The target is an HPr-rel-A system PqqD family protein from Alphaproteobacteria.

Target sequence: MSAPAQSVFSPTVDLSRLGSLAVSRNGFVFDPKSGQSFTVNATGLTTLELLQGGISAREIAMKLAEVYRVPLEIALGGVEGFLRQLARNLP

Starting minibinder sequence: DEEEEIEERVRRRIIEIIRDLGDVDYEKWGVDPDDEEARLRVIKRVFEERIREISDDDEVDRRLKRVLRRIVRQIERGGGPSKFKIFFFR

In silico complex, binder last:
Amino acid sequence: MSAPAQSVFSPTVDLSRLGSLAVSRNGFVFDPKSGQSFTVNATGLTTLELLQGGISAREIAMKLAEVYRVPLEIALGGVEGFLRQLARNLP
Amino acid sequence: DEEEEIEERVRRRIIEIIRDLGDVDYEKWGVDPDDEEARLRVIKRVFEERIREISDDDEVDRRLKRVLRRIVRQIERGGGPSKFKIFFFR
Repeated sequence: MSAPAQSVFSPTVDLSRLGSLAVSRNGFVFDPKSGQSFTVNATGLTTLELLQGGISAREIAMKLAEVYRVPLEIALGGVEGFLRQLARNLP
Repeated sequence: DEEEEIEERVRRRIIEIIRDLGDVDYEKWGVDPDDEEARLRVIKRVFEERIREISDDDEVDRRLKRVLRRIVRQIERGGGPSKFKIFFFR
């Protein structure tokens, strides 16, 4: 049984790994495991907080599309790009 | 075991300190809220003050200070922390 097309657009980021991040409302983020800090913009902060709450990438994209009044396809691309950055930069 | 307990306590203290950054009033510091570099300088100062306030009385405090100093050094390096952003384009 093949994976759904959704798995092609959902880069792998471990949810327990995301739960270990220390996140401030101003977008400053610290990862205690790697000792690295990074910043996120307002949309990225919303996305990160929803991911930490267990909300799927698709549901996040639906919420962002509504809030920012953009097509779902554009919001999906934005979320997927953000997830790729997280996956590459959270070892 | 005792090492795991210490690590968890340090982690909890770090999470609290990071969350408290949300209460910093950057405009009070005379910083343009859209100037990320200037905001990072304020954040660095906040961490430096926190480091001065933490005692050296136990291993949790000492480890917490080392973590905060590491963050300060990351802010001081050229380019600063990595930036993860979402932008929507037409």

All structures and binding effects described here come from computation rather than measurement.

The first design makes the substitutions L21F, G22A, L40I and K85N in the binder and is predicted to be very harmful. In the starting design, which serves as the reference, L21 and L40 lie against target F28, the G22 backbone hydrogen-bonds to target R25, and K85 rests on target N41. The variant cannot be placed reliably on the target, and no single substitution can be blamed.

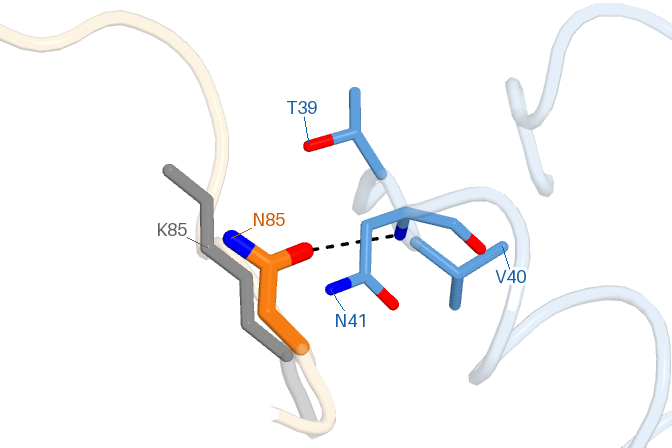
K85N near target T39, V40 and N41, with the old side chain in gray, the new one in orange and target residues in blue. Here and below, any dashes link polar atoms that lie close in one sampled model; the description keeps to bonds found in a majority of the models.

D23L is predicted to be harmless, with no clear gain, and the reference stays. D23, in the binder's first helix, forms a salt bridge with R25 in a target loop, whereas leucine makes no lasting contact. The charge pair apparently adds little, as is common when water competes for both partners.

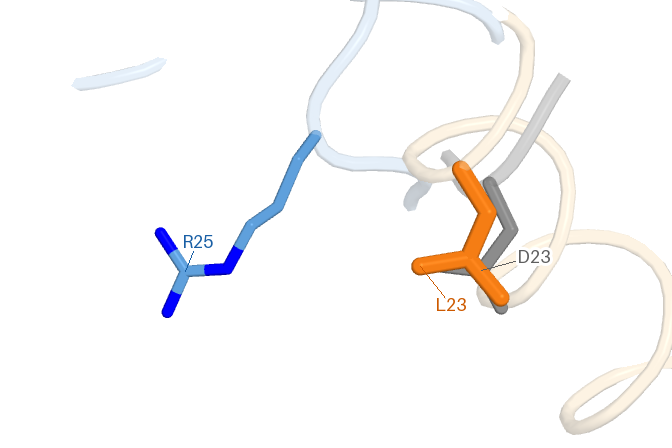
D23L beside target R25.

Together, G22L, K83H, F84I and I86S are predicted to weaken binding greatly. G22 and K83 contribute a backbone hydrogen bond and a glancing contact, but F84 sits among target F38, F82, Q85, L86 and N89, and I86 against target T43, G44, T47, G78 and F82. No dependable binding mode remains. Shrinking both hydrophobic residues of the binder's C-terminal tail may be responsible, although the other substitutions could contribute.

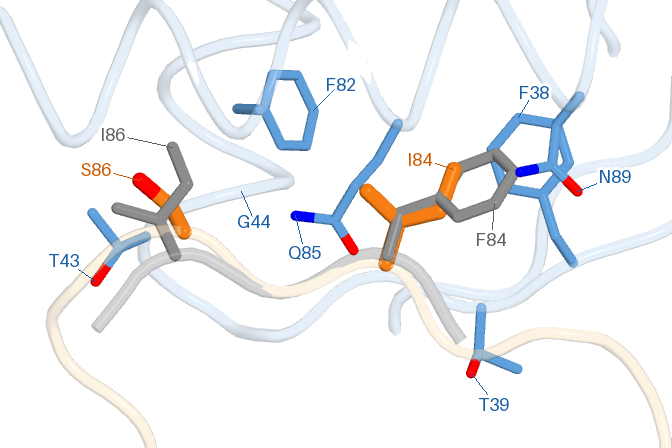
F84I and I86S with target F38, T39, T43, G44, F82, Q85 and N89.

P81V comes out ahead in the prediction and becomes the reference. Proline, near the start of the tail, touches F38 in a target strand; valine keeps that contact and adds target S37, while binder I75 loses touch with target F28. Valine's branched side chain and preference for an extended backbone plausibly suit a segment running alongside a strand.

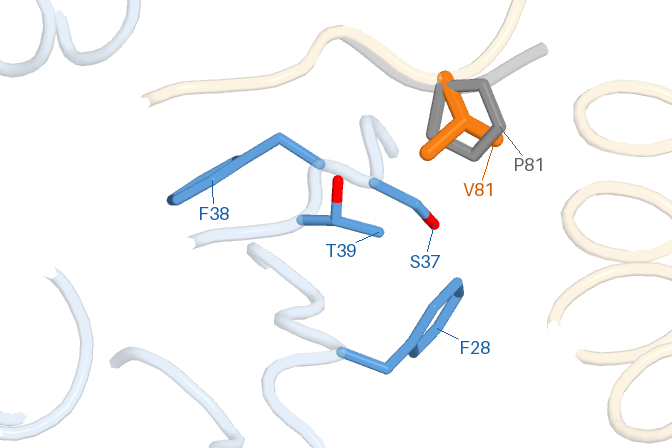
P81V with target F28, S37, F38 and T39.

The combination of D23R, I71F, K83E and F84V falls far behind in the prediction, and its position on the target is uncertain. D23R puts a positive charge opposite target R25, I71F adds bulk where the third helix meets target F28 and F30, and K83E reverses a peripheral charge. F84V shortens the side chain lying between target F38 and the helix bearing target F82. Repulsion, crowding and lost burial are all possible causes.

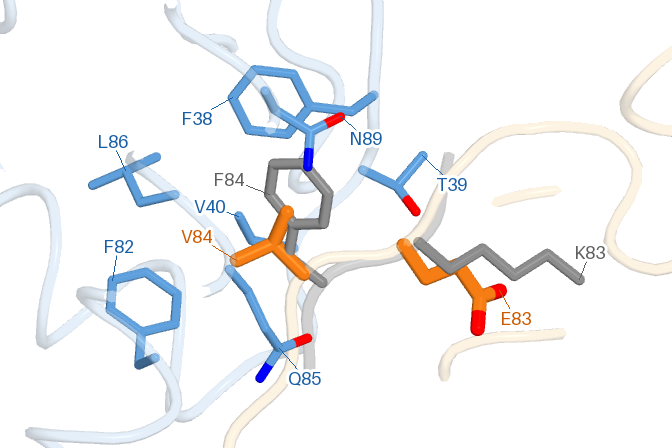
F84V and K83E with target F38, T39, V40, F82, Q85, L86 and N89.

R11I, G22V, F47N and K85L are jointly predicted to be harmful. I11 makes firmer contact with target P32 than arginine does, and L85 preserves the lysine's contacts with target N41 and Q85. However, V22 loses the backbone hydrogen bond to target R25, and N47 gives up the phenylalanine's contact with target F28. These losses may outweigh the gain, especially the removal of a nonpolar neighbor from the F28 ring.

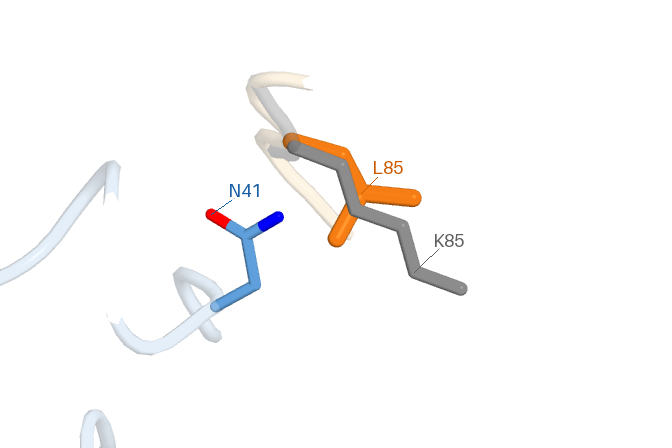
K85L beside target N41.

A design with I18K and R70Y is predicted to weaken binding sharply. In the reference, I18 reaches from the first helix onto target A22, V23, S24, F28 and F30, while R70 in the third helix touches only target G35. The variant finds no reliable placement. Burying a lysine charge on this largely nonpolar strand surface is a likely cost, though the tyrosine's share is unknown.

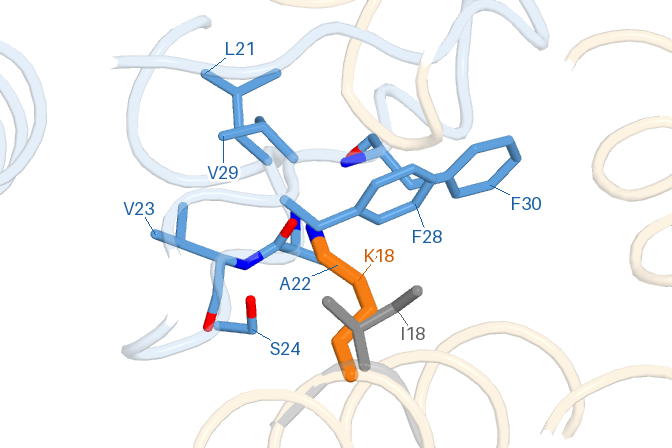
I18K, with the variant laid onto the earlier design's pose, near target A22, V23, S24, F28 and F30.

Pairing K85N with F88P is predicted to strengthen binding, and both are carried forward. N85 still rests on target N41 but loses the backbone hydrogen bond to target Q85, and the F84 backbone loses its bond to target N41. Proline touches only target I74, where F88 covers target T43, L64, Y68, V70, I74 and A75. Binder F89 now occupies much of that hydrophobic patch and hydrogen-bonds through its backbone to target N41, while I86 gains target V79. The benefit may come from a rearranged tail that offers the patch a different ring.

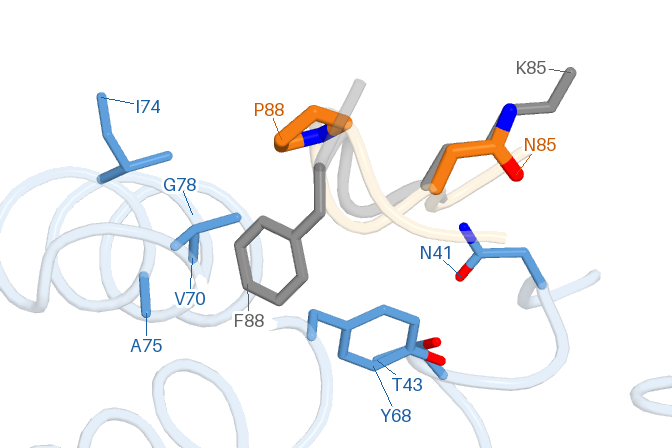
F88P and K85N with target N41, T43, Y68, V70, I74, A75 and G78.

K28E makes no appreciable difference in the prediction and is not retained. Neither lysine nor glutamate at this binder loop position has a persistent contact with the target, which fits the indifference to charge reversal.

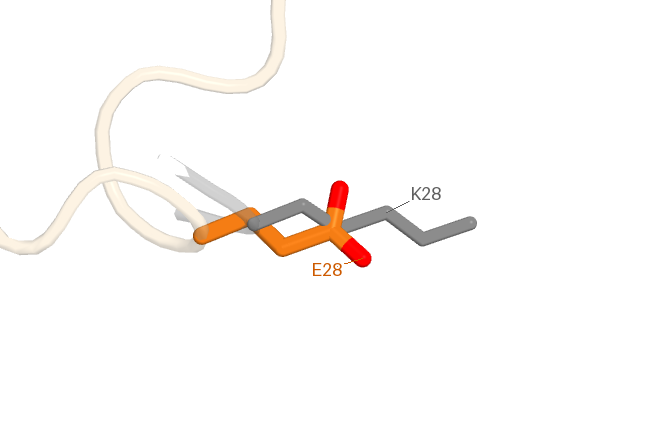
K28E, with no target residue close enough to be drawn.

On its own, F87E is predicted to be harmful. F87 only grazes target G78, and glutamate only grazes target N41, but their neighbors shift. Binder I86 loses target V79, and F89 trades target Y68 for I74 and loses its hydrogen bond to target N41. A charge this close to the hydrophobic patch seems to unsettle the tail.

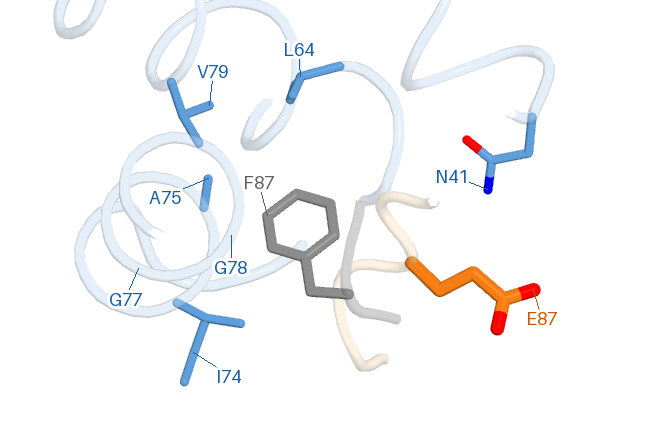
F87E with target N41, L64, I74, A75, G78 and V79.

The single substitution I18R is predicted to be severely harmful. Isoleucine fits against target A22, V23, S24, F28 and F30, whereas the arginine variant has no dependable binding mode. Here the effect belongs to position 18 alone. Together with the lysine result, it suggests that this site needs a compact hydrophobic group and cannot accommodate a long, positively charged one.

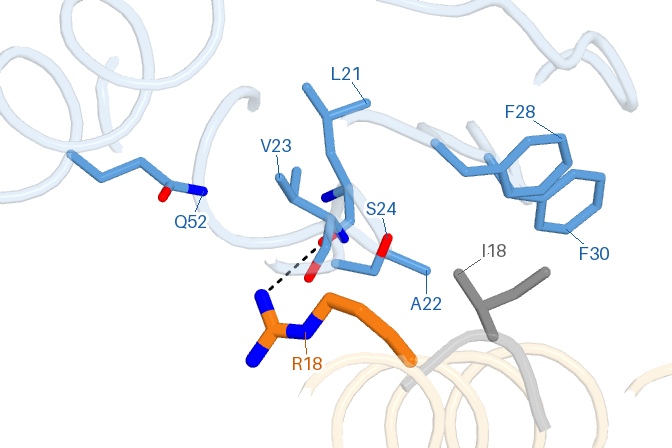
I18R with target L21, A22, V23, S24, F28 and F30.

With I43R and F89Y, the design comes out far behind in the prediction. R43, in the second helix, keeps the contact with target F28 and adds a hydrogen bond to the backbone of target N26. Y89, however, disengages from the patch around target L64, Y68 and V70 that phenylalanine covers. Binder F87 gains target T43, but R90 loses its hydrogen bonds to that residue, and E36 its bond to target T39. The tyrosine hydroxyl may be hard to bury, though the arginine could also disturb the fit.

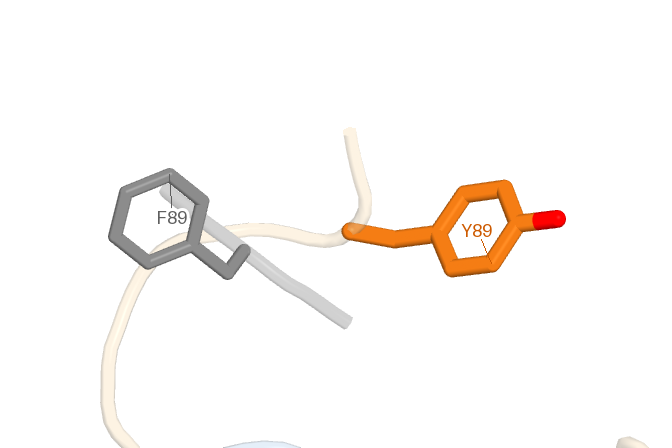
F89Y, with the old binder laid onto the new pose and no target residue close enough to be drawn.

Y26F, E36L, S82D and R90L together are predicted to weaken binding. F26 and L36 still touch target N26 and T39, respectively, but their side chains cannot hydrogen-bond to them. D82 keeps the backbone pairing with target T39, while L90 exchanges backbone hydrogen bonds to target T43 for contact with target Y68. Binder F87 moves onto target T43, L64 and V70 as F89 withdraws from target N41, T43 and L64. The new nonpolar contacts apparently fail to repay the lost hydrogen bonds.

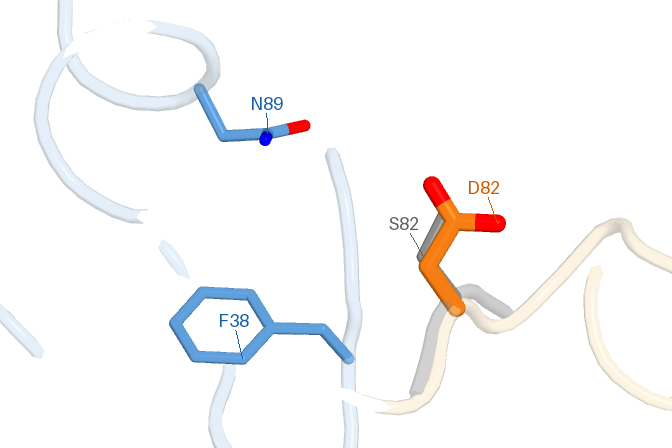
S82D near target F38 and N89.

A large loss of binding is predicted for L21D, R39K, L40K and I86F, which leave the binder without a reliable placement. Charges replace two leucines that flank target F28, and R39K alters a side chain that hydrogen-bonds to the backbone of target N26. I86F introduces a ring where isoleucine fits against target T43, G44, G78, V79 and F82. Either a more polar rim around F28 or crowding of the tail could account for the result.

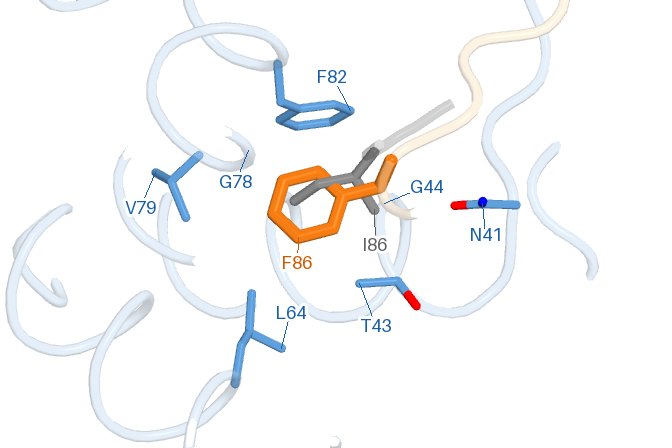
I86F with target N41, T43, G44, L64, G78, V79 and F82.

The set I15H, S82P, F84L and I86G is predicted to be helpful and becomes the reference. H15 keeps the contact with target A22 and adds a hydrogen bond to the backbone of target S20. P82 adds contact with target F38 while preserving the backbone pairing with target T39. L84 keeps the phenylalanine's contacts except target F82, and its backbone pairs with target N41 as well as T39. G86 gives up the isoleucine's side-chain contacts but hydrogen-bonds to target T43 as well as N41.

Binder F87 now lies on the patch formed by target L64, V70, I74, A75 and G78. Elsewhere, Q74 exchanges a hydrogen bond to target G35 for one to target Q36, and R11 and V81 lose target P32 and S37, respectively. Smaller side chains may let the tail's backbone settle closer to the target, but no substitution can be credited individually.

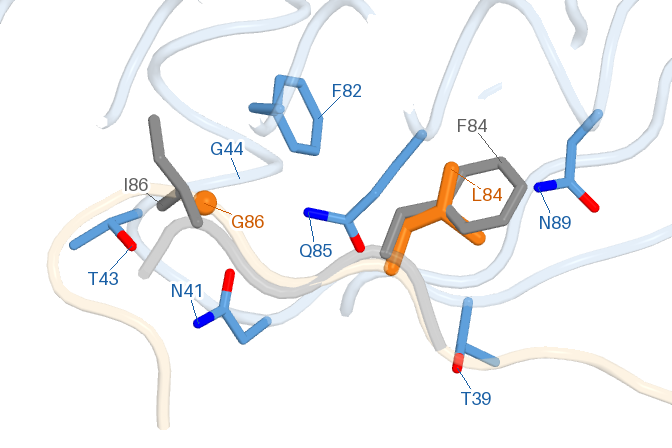
F84L and I86G with target T39, N41, T43, G44, F82, Q85 and N89.

Combining F47L, Q74E, L84G and F87W is predicted to be very harmful, and no trustworthy complex emerges. F47L shrinks a neighbor of target F28, and Q74E removes the side-chain hydrogen-bond donor of a residue bonded to target Q36 and S37. L84G deletes the side chain lying on target F38 and L86, while F87W enlarges the ring on the hydrophobic patch. Any of these could undermine the fit.

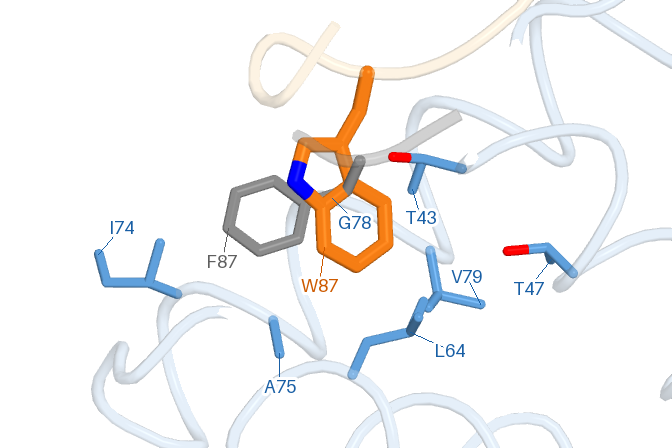
F87W with target T43, T47, L64, I74, A75, G78 and V79.

H15W, I71V, L84M and G86N put the design far behind in the prediction. W15 keeps target A22 but loses the hydrogen bond to target S20, and V71 retains target F28 and F30. M84 reaches target V40 and F82 but loses the backbone pairing with target N41. N86 bonds to the backbone of target G81 in place of N41 and T43, and binder F87 slides from target V70 and I74 toward T43 and G44. The tail appears to be pulled out of alignment, perhaps because glycine's small size matters in this arrangement.

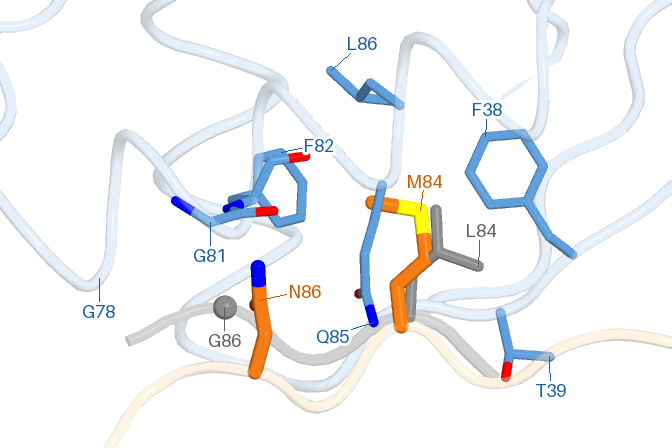
L84M and G86N with target F38, T39, G78, G81, F82, Q85 and L86.

L40V, R70G, V81A and F87Y are predicted to weaken binding substantially. V40 no longer reaches target F28, G70 loses target G35, and A81 still touches target F38. Y87 keeps most of the phenylalanine's contacts but loses target L64. Reduced nonpolar burial may explain the result, and a glycine could also destabilize the binder's third helix.

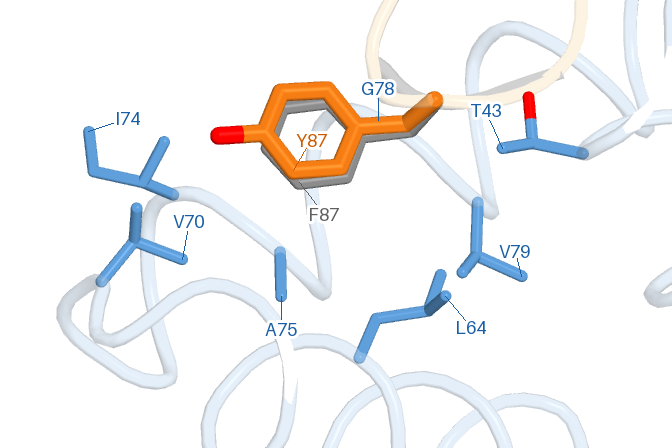
F87Y with target T43, L64, V70, I74, A75, G78 and V79.

The best design overall carries I15H, P81V, S82P, F84L, K85N, I86G and F88P. It comes out far ahead of the starting design in the prediction, and its interface is modelled with confidence.

Final sequence: DEEEEIEERVRRRIHEIIRDLGDVDYEKWGVDPDDEEARLRVIKRVFEERIREISDDDEVDRRLKRVLRRIVRQIERGGGVPKLNGFPFR

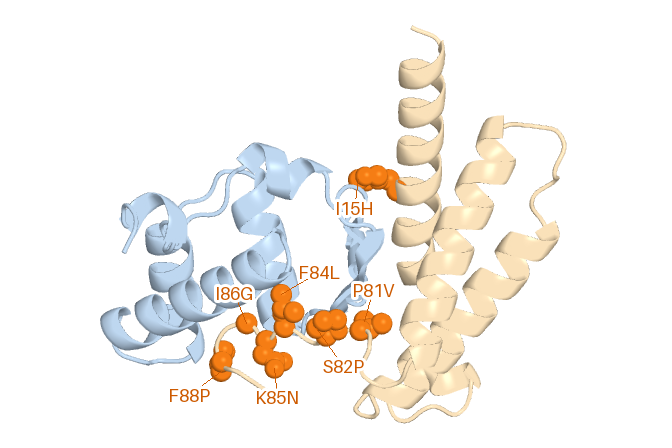
The whole final complex, with the target in pale blue, the binder in pale orange and side chains that differ from the start as orange spheres.

The predictions favor a binder that covers two regions of this target. The first is the strand surface around target F28 and F30, met by binder I14, I18, L21, L40, I43, F47, V67 and I71. These positions appear to need hydrophobic side chains, most clearly isoleucine at 18. At the rim, the favored design keeps H15, Y26, E36 and Q74 as hydrogen-bonding partners, while the salt bridge from D23 is dispensable.

The second region runs from target F38 through T39, N41 and T43 to the hydrophobic patch around target L64, V70 and I74. Here the predictions favor an extended tail with valine at 81, proline at 82 and leucine at 84 against target F38, and backbone hydrogen bonds along its length. Glycine at 86 and proline at 88 accompany a phenylalanine at 87 that covers the patch, a role played by phenylalanine at 88 or 89 in earlier references.

The best-supported things to avoid are a positive charge at binder position 18 and a negative one at 87. Designs that thin out the nonpolar ring of residues around target F28, replace the patch-covering phenylalanine with tyrosine or tryptophan, or disrupt the tail's backbone pairing also fare poorly in the predictions, although that evidence comes from substitutions made in combination.